The target is an acyl-CoA-binding (ACB) domain protein from leotiomyceta, a large group of fungi, and the sequence may be only one domain of it. Proteins of this family are small helical bundles that bind acyl-CoA esters.

Target sequence: MVTQSEAFKKAAEESKQLTSKPSNEDLLEIYALYKIGTGEDVEKAPAPGGKAKLKAWQKAVDDGITVEQAQEKYVAKVEEMKTTYGFDANKQPEAVGQE

The binder is an antibody Fv, a paired VH and VL. Its residues carry the prefix H: or L:, while target residues have no prefix. Numbering is sequential along each chain.

Starting design: VH: EVQLVESGAEVKKPGASVKVSCKASGYTSTSKYIHWVRQAPGQRLEWMGWIHLHSRISKYSQKFQDRVTITRDTSASTAYMELSSLRSEDTAIYYCAREEIIVKKEGGSFVIIFIDYWGQGTLVTVSS VL: QSALTQPASVSGSPGQSITISCTGTSSDSGSYYHVSWFQQHPGKAPKLMLYDVKERESGVSSRFSGSKSGNTASLTISGLQAEDEADYYCSSISFQRIAVFGGGTKLTVL

Predicted complex (target, then binder):
């Protein structure tokens, strides 16, 4: 079990409250960072919902991204996405890049 | 290392347009925003807009939105700022600037957003 | 654009300390978070000195320090040196990524 920072937990909630659909590239990036940031092992996880997600996750692992780095990068990325795609704290959450 | 290299100085007549380029190299920042800021002689720094390099979405200040277009190319990390219908008061140095994000683990604000690097500036002179 | 207010000029002698203020309006609560300070010598691009009020950029002398109280941020330069003579700008980036700049302060050394 890995410790998730308060910033990471907040970003995970906010990623579900974007007001327009992110690009596939951005969705794959936050998916990979989230999986590493939660401490999931790509070797042991159930198959993700598509080949692109597994490829993105495996690449981030191969690049040597640590759990702590993934949490930091995730927070920064979600903050960019809030500006790029819009954000509404009152929006009903959607699962985004966490499956 | 990050470098922002802008195109060379330009002399334009009123009514013309100018397009300034900004080539980013070594760009591995967590932020993908490039800002454009100008500075007329003896005047303050004035924000014009930004582009998000990955999505190509741009935003402009209200003052410039009718005359400015900020774009990027598809093959290189080059951003462009085009300003149309030039007037003498548009004589200024035009800078591109990189945004950076630093994440804190705790505290009231978890994200610090700031400009950390500037291009060398492009002088645009508008004279008849 | 929202404005940040700075004094037009400040002066000091070598070895002294000087302080430059940067004040936002009370109604612009988002624009004074994460205040940065830039130094600009004539003919040069701005150089980042401090971010997030008091954090020094790599390579910046500890003679440069920052603080904030209410809507006013301050840059203090101790042990003033001739090369510190420049224009100084405060800045912040809002939640909408609008960069706001102060009007600049000309620092004259002697």
């Amino acid at each position: 079990m890995v410790t998730q920072s308060e910033a990471f937990k907040k970003a995970a909630e906010e990623s579900k409250q974007l007001t327009s659909k992110p690009s596939n590239e951005d969705l794959l990036e936050i998916y990979a960072l989230y999986k590493i940031g939660t401490g999931e092992d790509v070797e042991k996880a159930p198959a993700p919902g598509g080949k692109a997600k597994l490829k993105a996750w495996q690449k981030a692992v191969d690049d040597g991204i640590t759990v702590e780095q993934a949490q930091e990068k995730y927070v920064a990325k979600v903050e960019e996405m809030k500006t790029t795609y819009g954000f509404d704290a009152n929006k009903q959450p959607e699962a985004v890049g966490q499956e | 290392e990050v470098q922002l290299v802008e195109s060379g100085a330009e002399v334009k007549k009123p009514g013309a347009s100018v397009k300034v380029s900004c080539k980013a190299s070594g760009y591995t920042s967590t932020s993908k925003y490039i800002h454009w800021v100008r500075q007329a002689p003896g005047q303050r720094l004035e924000w014009m807009g930004w582009i998000h390099l990955h999505s190509r979405i741009s935003k402009y200040s209200q003052k410039f939105q009718d005359r400015v277009t900020i774009t990027r190319d598809t093959s290189a990390s080059t951003a462009y700022m085009e300003l149309s219908s030039l007037r003498s008061e548009d004589t200024a140095i035009y800078y591109c600037a990189r945004e950076e994000i630093i994440v804190k683990k705790e505290g009231g604000s978890f994200v610090i957003i700031f400009i950390d690097y500037w291009g060398q500036g492009t002088l645009v002179t508008v004279s008849s | 654009q929202s404005a940040l207010t700075q004094p037009a000029s400040v002066s000091g002698s070598p070895g002294q300390s000087i302080t430059i203020s940067c004040t936002g309006t009370s109604s612009d609560s988002g624009s004074y978070y994460h205040v940065s300070w830039f130094q600009q010598h004539p003919g040069k691009a701005p150089k980042l000195m401090l971010y997030d009020v008091k954090e020094r950029e790599s390579g910046v002398s500890s003679r440069f320090s920052g603080s904030k109280s209410g809507n006013t941020a301050s840059l203090t330069i101790s042990g003033l040196q001739a090369e510190d003579e420049a224009d100084y700008y405060c800045s912040s980036i809002s939640f909408q990524r609008i960069a706001v700049f102060g009007g600049g302060t000309k620092l004259t050394v002697l």

In the starting model, the antibody sat mainly on one helical face of the target, between Glu68 and Thr84, and also reached Ala7 and Lys10 on another helical stretch. The face is rich in acid, with Glu68, Glu72, Glu79 and Glu80, but Val75 and Ala76 give it a small nonpolar patch. All three heavy-chain CDRs and CDR-L3 took part. Every structure described here, and every rise, fall or lack of change in binding, is a computed estimate, not a laboratory measurement. Whether any of these designs really binds is unknown.

### Variant 1: L:Arg97Lys

This mutation was in CDR-L3. L:Arg97 hydrogen-bonded to the backbone of Glu79 and to Thr83, and also packed against Thr83. With lysine there, predicted binding was weaker, so the starting design was kept. The new side chain could not be placed reliably. Lysine keeps the positive charge but has fewer hydrogen-bonding groups than arginine, which may be why it was a poorer substitute.

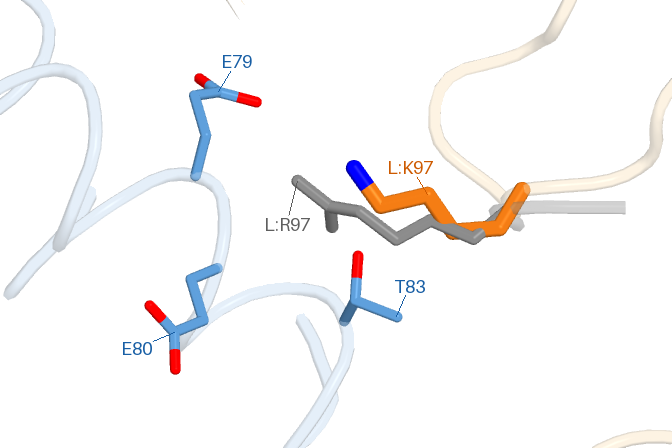
L:Arg97Lys near Glu79, Glu80 and Thr83, with the old side chain in gray, the new one in orange and target residues in blue. These views use one predicted model apiece and draw its polar contacts as dashes; the discussion ignores those that don't recur across predictions.

### Variant 2: H:Ser31Lys, H:Ile57Leu and H:Ile101Tyr

One mutation fell in each heavy-chain CDR. H:Ser31 made only marginal contact with Glu80, H:Ile57 lay against Thr84, and H:Ile101 covered Ala76. Predicted affinity decreased, and the starting design stayed in place. The model gave no dependable position for the new residues. A larger, more polar tyrosine may suit the small nonpolar Ala76 less well than isoleucine, but the three mutations were never separated.

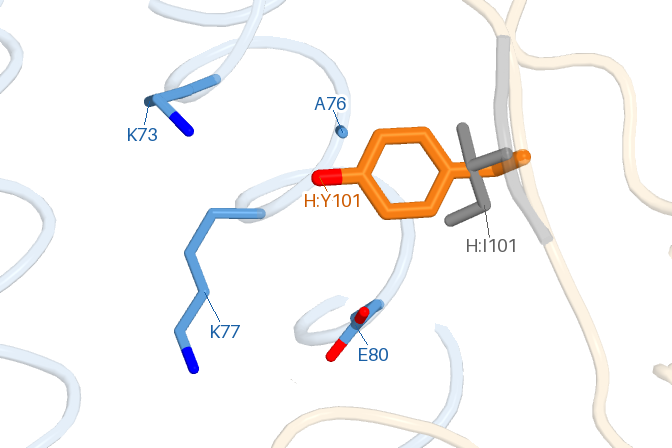
H:Ile101Tyr, with the variant laid onto the earlier design's pose, near Lys73, Ala76, Lys77 and Glu80.

### Variant 3: H:Tyr33Trp and H:Val103Thr

H:Tyr33, in CDR-H1, hydrogen-bonded to the backbone of Glu80 and Thr84 and to the Thr84 side chain, and it packed against Glu80 and Thr83. H:Val103, in CDR-H3, rested on Glu72 and Val75. The pair was predicted to bind more weakly than the starting design, which remained the best. The new contacts could not be modelled with confidence. Threonine is more polar than valine and may be less at home beside Val75, though the tryptophan could equally have been responsible.

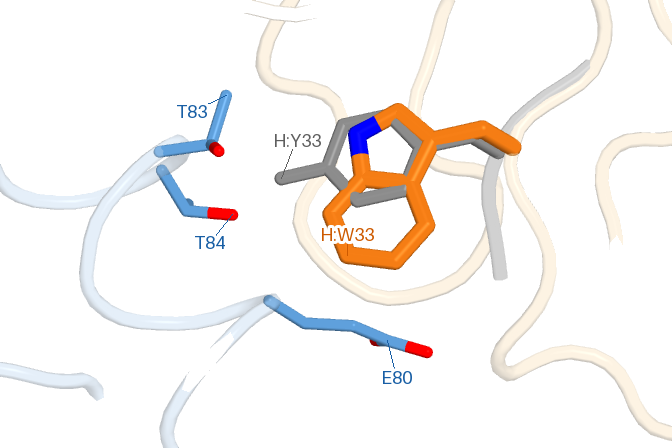
H:Tyr33Trp, with the variant laid onto the earlier design's pose, near Glu80, Thr83 and Thr84.

### Variant 4: H:Tyr33His, H:Ser109Asp and L:Phe95Tyr

The same H:Tyr33, with its contacts to Glu80, Thr83 and Thr84, was now replaced by histidine. H:Ser109 in CDR-H3 had no steady contact with the target, and L:Phe95 in CDR-L3 only grazed Thr83. Predicted binding was stronger, and all three mutations were carried forward.

H:His33 hydrogen-bonded to Glu80 and packed against it, while H:Asp109 and L:Tyr95 touched no more than their predecessors had. Elsewhere in CDR-H1, H:Thr30 gained packing on Lys77, H:Ser31 a hydrogen bond to Glu80, and H:Lys32 a salt bridge with Glu29. In CDR-H3, H:Val103 lost Glu72, and H:Phe110 lost Ala7 and Lys10. Histidine can carry a positive charge, which may suit an acidic neighbor, but the gain belongs to the set of three.

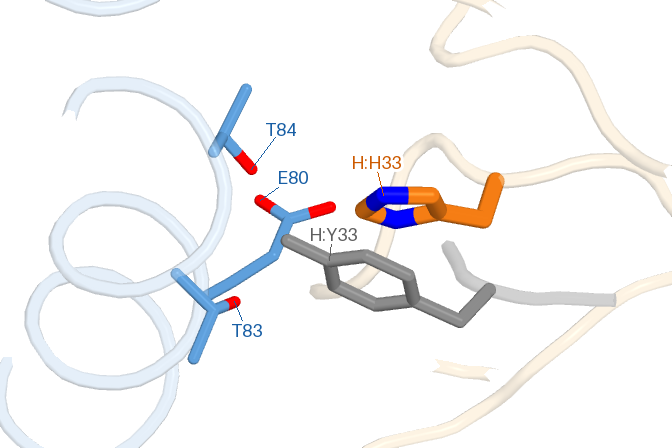
H:Tyr33His near Glu80, Thr83 and Thr84.

### Variant 5: H:Val111Glu

H:Val111, in CDR-H3, packed against Glu79. Replacing it with glutamate brought a large decrease in predicted affinity, and the best design so far was unchanged. No trustworthy placement was available for the new side chain. As the only mutation, it accounts for the whole loss. The likely reason is charge: a second acid was introduced next to Glu79, with Glu80 close by.

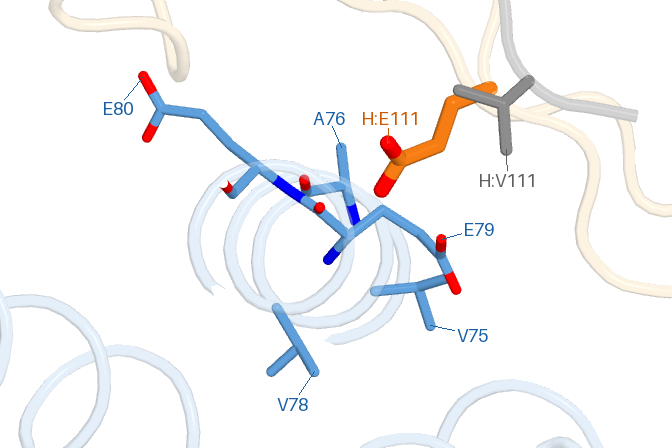
H:Val111Glu, with the variant laid onto the earlier design's pose, near Val75, Ala76, Val78, Glu79 and Glu80.

### Variant 6: H:Thr30Ile

H:Thr30, in CDR-H1, lay against Ala76 and Lys77. With isoleucine, predicted binding was much stronger, and the mutation joined the best design so far. H:Ile30 kept both neighbors, added packing on Lys73, and made a hydrogen bond to Lys77 through its own backbone. Isoleucine is larger and more nonpolar than threonine, so it probably covered Ala76 and the carbon chains of the two lysines better. No other mutation shared the credit.

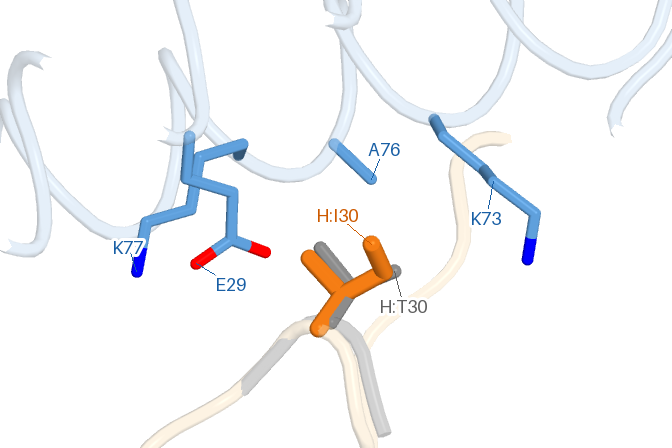
H:Thr30Ile near Glu29, Lys73, Ala76 and Lys77.

### Variant 7: L:Glu57Pro and L:Ile98Leu

L:Glu57 sat in CDR-L2 and L:Ile98 in CDR-L3, and neither had a steady contact with the target. Predicted affinity increased, and both mutations were kept. The replacements did not touch the target steadily either, so the contacts do not explain the gain, nor do they show which mutation mattered.

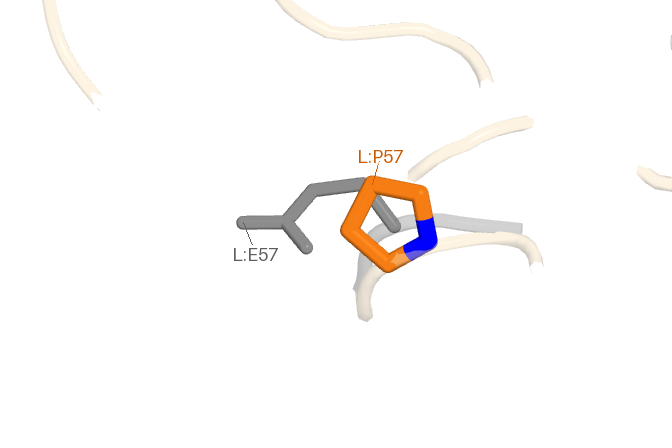
L:Glu57Pro, with no target residue close enough to be drawn.

### Variant 8: H:His33Asn and L:Ala99Glu

H:His33 hydrogen-bonded to Glu80 and packed against it, while L:Ala99 in CDR-L3 had no steady target contact. Predicted binding was far weaker, and the best design so far stood. Neither new residue could be positioned reliably. Asparagine is polar but cannot take on histidine's positive charge, a plausible handicap beside Glu80. The added glutamate may have contributed as well.

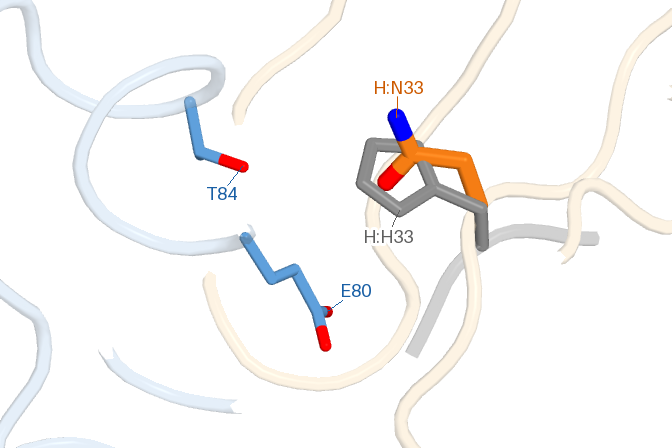
H:His33Asn near Glu80 and Thr84.

### Variant 9: H:His52Asn

H:His52, in CDR-H2, hydrogen-bonded to Glu80 and packed against Thr84. Changing it to asparagine, with nothing else altered, greatly reduced predicted affinity, and histidine was retained. The variant's own contacts remained uncertain. Asparagine is smaller and has no aromatic ring, so it may have filled the space by Thr84 less well.

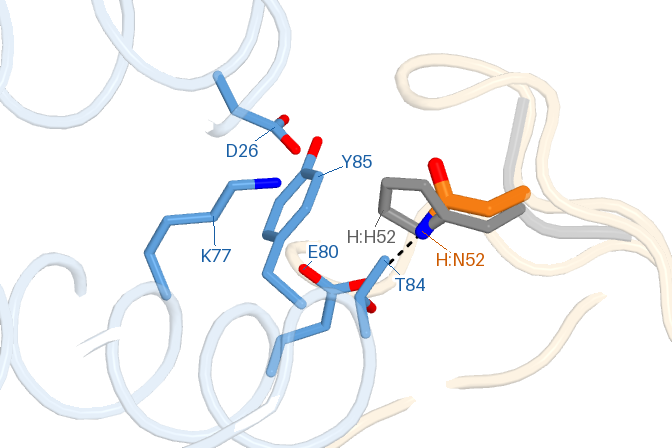
H:His52Asn near Asp26, Lys77, Glu80, Thr84 and Tyr85.

### Variant 10: H:His54Asp

H:His54, also in CDR-H2, packed against Glu25 and Asp26 and hydrogen-bonded to Asp26. With aspartate, binding was predicted to be much weaker, and the mutation was dropped. H:Asp54 had no steady contact, and the whole antibody shifted in the model. H:His33, H:Trp50 and H:His52 now packed against Thr83, while H:Ile30 lost Lys73 and both of its interactions with Lys77. Repulsion between the new acid and the Glu25–Asp26 pair is the likely cause.

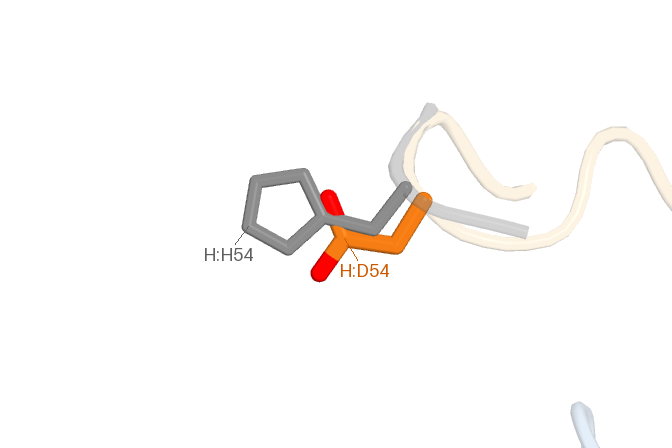
H:His54Asp, with the old binder laid onto the new pose and no target residue close enough to be drawn.

### Variant 11: H:Ser55Tyr, H:Ile57His and L:Tyr95Thr

H:Ser55 packed against Tyr85 and H:Ile57 against Thr84, both from CDR-H2. L:Tyr95 hydrogen-bonded to Glu79 and packed against Thr83. The three mutations together caused a large drop in predicted affinity, leaving the best design so far as it was. Their new contacts could not be resolved. Threonine lacks tyrosine's aromatic ring and would probably cover Thr83 less well, but the loss cannot be divided among the three.

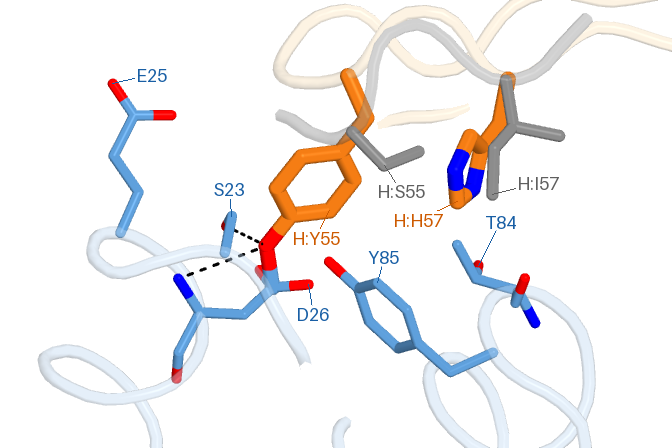
H:Ser55Tyr and H:Ile57His near Ser23, Glu25, Asp26, Thr84 and Tyr85.

### Variant 12: H:Tyr27His and H:Ile30Val

Both mutations were in CDR-H1. H:Tyr27 hydrogen-bonded to Lys73. H:Ile30 packed against Lys73, Ala76 and Lys77 and made its backbone hydrogen bond to Lys77. Predicted binding became far weaker, so both original residues stayed. The model did not settle on a clear arrangement for the replacements. Valine is nonpolar but smaller than isoleucine and may have covered less of the surface. Histidine, which can be positively charged, may also have been unwelcome near Lys73.

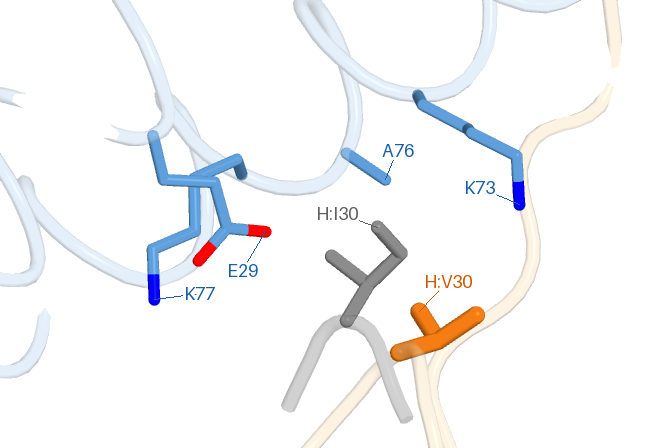
H:Ile30Val near Glu29, Lys73, Ala76 and Lys77.

### Variant 13: H:Ser31Gly

H:Ser31, in CDR-H1, hydrogen-bonded to Glu80. Glycine in its place, as a lone mutation, gave a large decrease in predicted affinity, and serine was kept. The contacts of the altered loop were not reliably modelled. Glycine has no side chain to offer a hydrogen bond, which probably cost the link to Glu80.

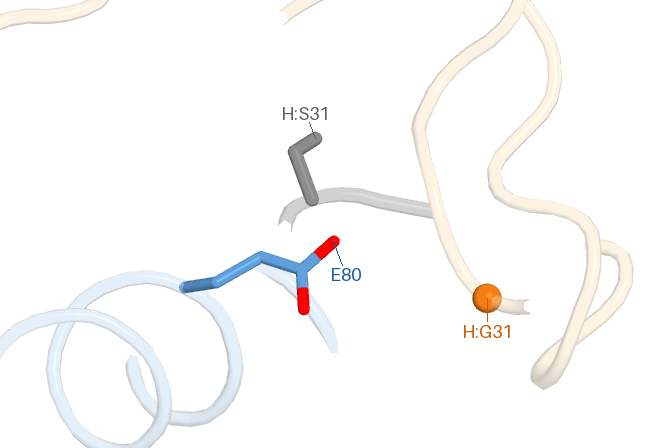
H:Ser31Gly, with the variant laid onto the earlier design's pose, near Glu80.

### Variant 14: H:His52Asn, H:His54Asp and H:Ser55Arg

Three CDR-H2 positions changed together. H:His52 touched Glu80 and Thr84, H:His54 touched Glu25 and Asp26, and H:Ser55 touched Tyr85. The combination was predicted to bind far more weakly, and none of it was carried forward.

H:Asn52 kept a hydrogen bond to Glu80, and H:Arg55 formed salt bridges with Glu25 and Asp26 but also came near the like-charged Lys77. H:Asp54 had no steady contact. The antibody shifted again: H:Ile30 lost Lys73 and Lys77, while H:Trp50 gained Thr83, and H:Lys105 gained Ser5 and a backbone-to-backbone hydrogen bond with Glu6. The new salt bridges evidently did not make up for the rest, perhaps because an acid again faced Glu25 and Asp26.

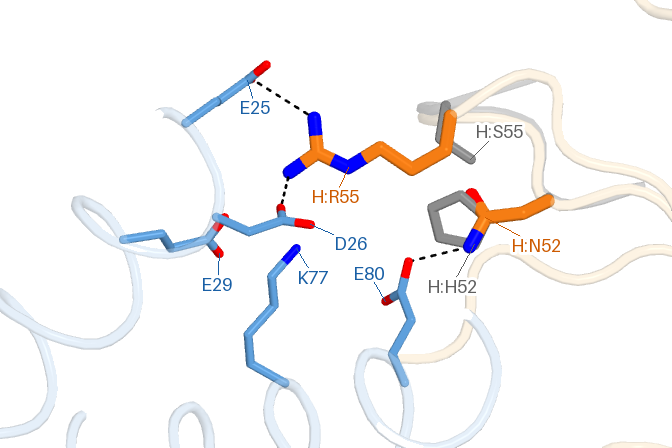
H:Ser55Arg and H:His52Asn, with the old binder laid onto the new pose, near Glu25, Asp26, Glu29, Lys77 and Glu80.

### Variant 15: H:Ile30Thr and H:His54Asn

H:Ile30 held Lys73, Ala76 and Lys77, and H:His54 held Glu25 and Asp26. Predicted affinity decreased, though less drastically than in the preceding variant, and the best design so far remained. H:Asn54 preserved the packing and the hydrogen bond of histidine. H:Thr30 kept Ala76 and Lys77 but lost Lys73 and the backbone hydrogen bond, while H:Val103 gained Glu72. The smaller, more polar threonine probably accounted for much of the loss, in line with variant 6.

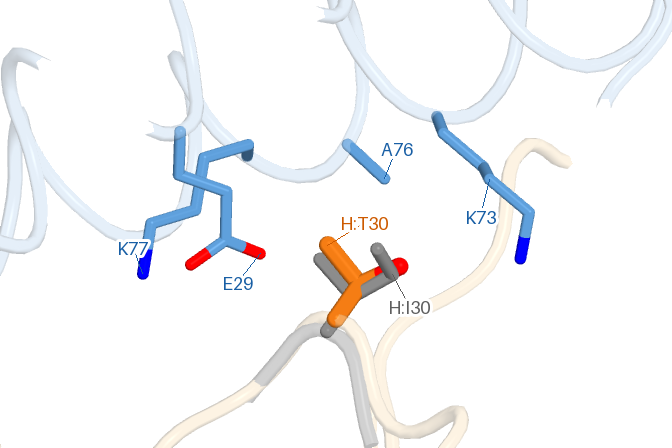
H:Ile30Thr near Glu29, Lys73, Ala76 and Lys77.

### Variant 16: H:Lys32Gln and H:Ser55Asn

H:Lys32, in CDR-H1, formed a salt bridge with Glu29 and a backbone hydrogen bond to Glu80. H:Ser55 packed against Tyr85. Predicted binding was much weaker, and neither mutation was adopted. The new side chains had no dependable placement. Glutamine is neutral and cannot form a salt bridge with Glu29, a likely part of the loss, although the change at H:Ser55 may have added to it.

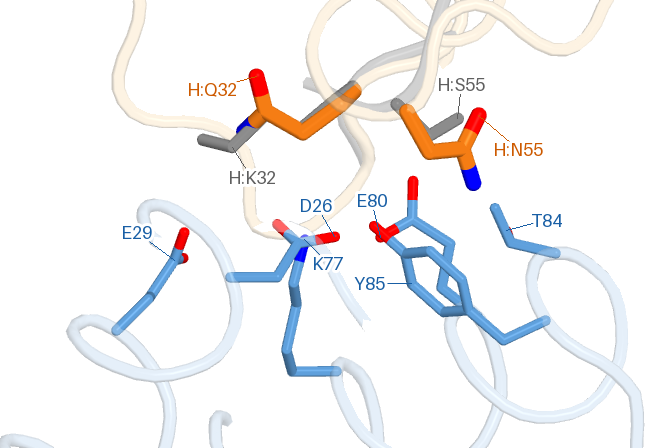
H:Lys32Gln and H:Ser55Asn, with the variant laid onto the earlier design's pose, near Asp26, Glu29, Lys77, Glu80, Thr84 and Tyr85.

### The final design

The overall best was the design reached at variant 7. It carried H:Thr30Ile, H:Tyr33His, H:Ser109Asp, L:Glu57Pro, L:Phe95Tyr and L:Ile98Leu, and its predicted affinity was much higher than that of the starting design.

Final design: VH: EVQLVESGAEVKKPGASVKVSCKASGYTSISKHIHWVRQAPGQRLEWMGWIHLHSRISKYSQKFQDRVTITRDTSASTAYMELSSLRSEDTAIYYCAREEIIVKKEGGDFVIIFIDYWGQGTLVTVSS VL: QSALTQPASVSGSPGQSITISCTGTSSDSGSYYHVSWFQQHPGKAPKLMLYDVKERPSGVSSRFSGSKSGNTASLTISGLQAEDEADYYCSSISYQRLAVFGGGTKLTVL

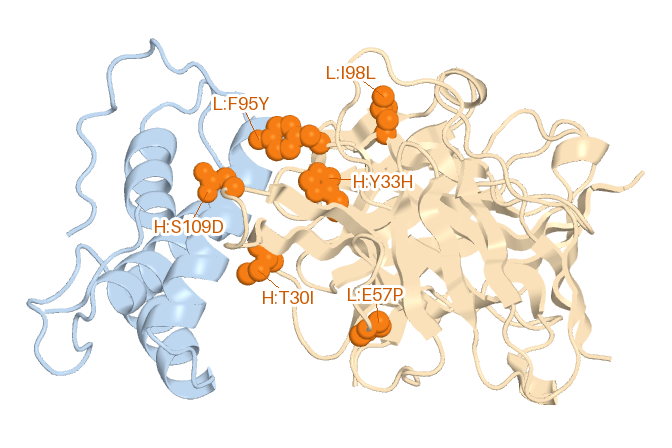
The whole final complex, with the target in pale blue, the binder in pale orange and the side chains that differ from the start as orange spheres.

### What this target wants from a binder

The predictions favored a large nonpolar side chain at H:30, over Lys73, Ala76 and Lys77. Isoleucine was clearly better than threonine there, and valine did poorly in a pair.

Around Glu80, they favored small polar or histidine side chains: serine at H:31 and histidine at H:52, each supported by a single mutation, and histidine at H:33, seen only in combinations. Histidine at H:54 suited Glu25 and Asp26. Asparagine made the same contacts there, but was tested only alongside another change.

Positive charge appeared useful where it met acid. Arginine at L:97 outperformed lysine, and H:Lys32 paired with Glu29, though its replacement was never tested alone. Tyrosine at L:95 and serine at H:55 belonged to the best design, but their separate worth is unproven.

The clearest thing to avoid was a new acid facing the target's acids, as at H:111 beside Glu79 and at H:54 beside Glu25 and Asp26. An acid fits better near a lysine: in the final model, H:Asp109 formed a salt bridge with Lys10.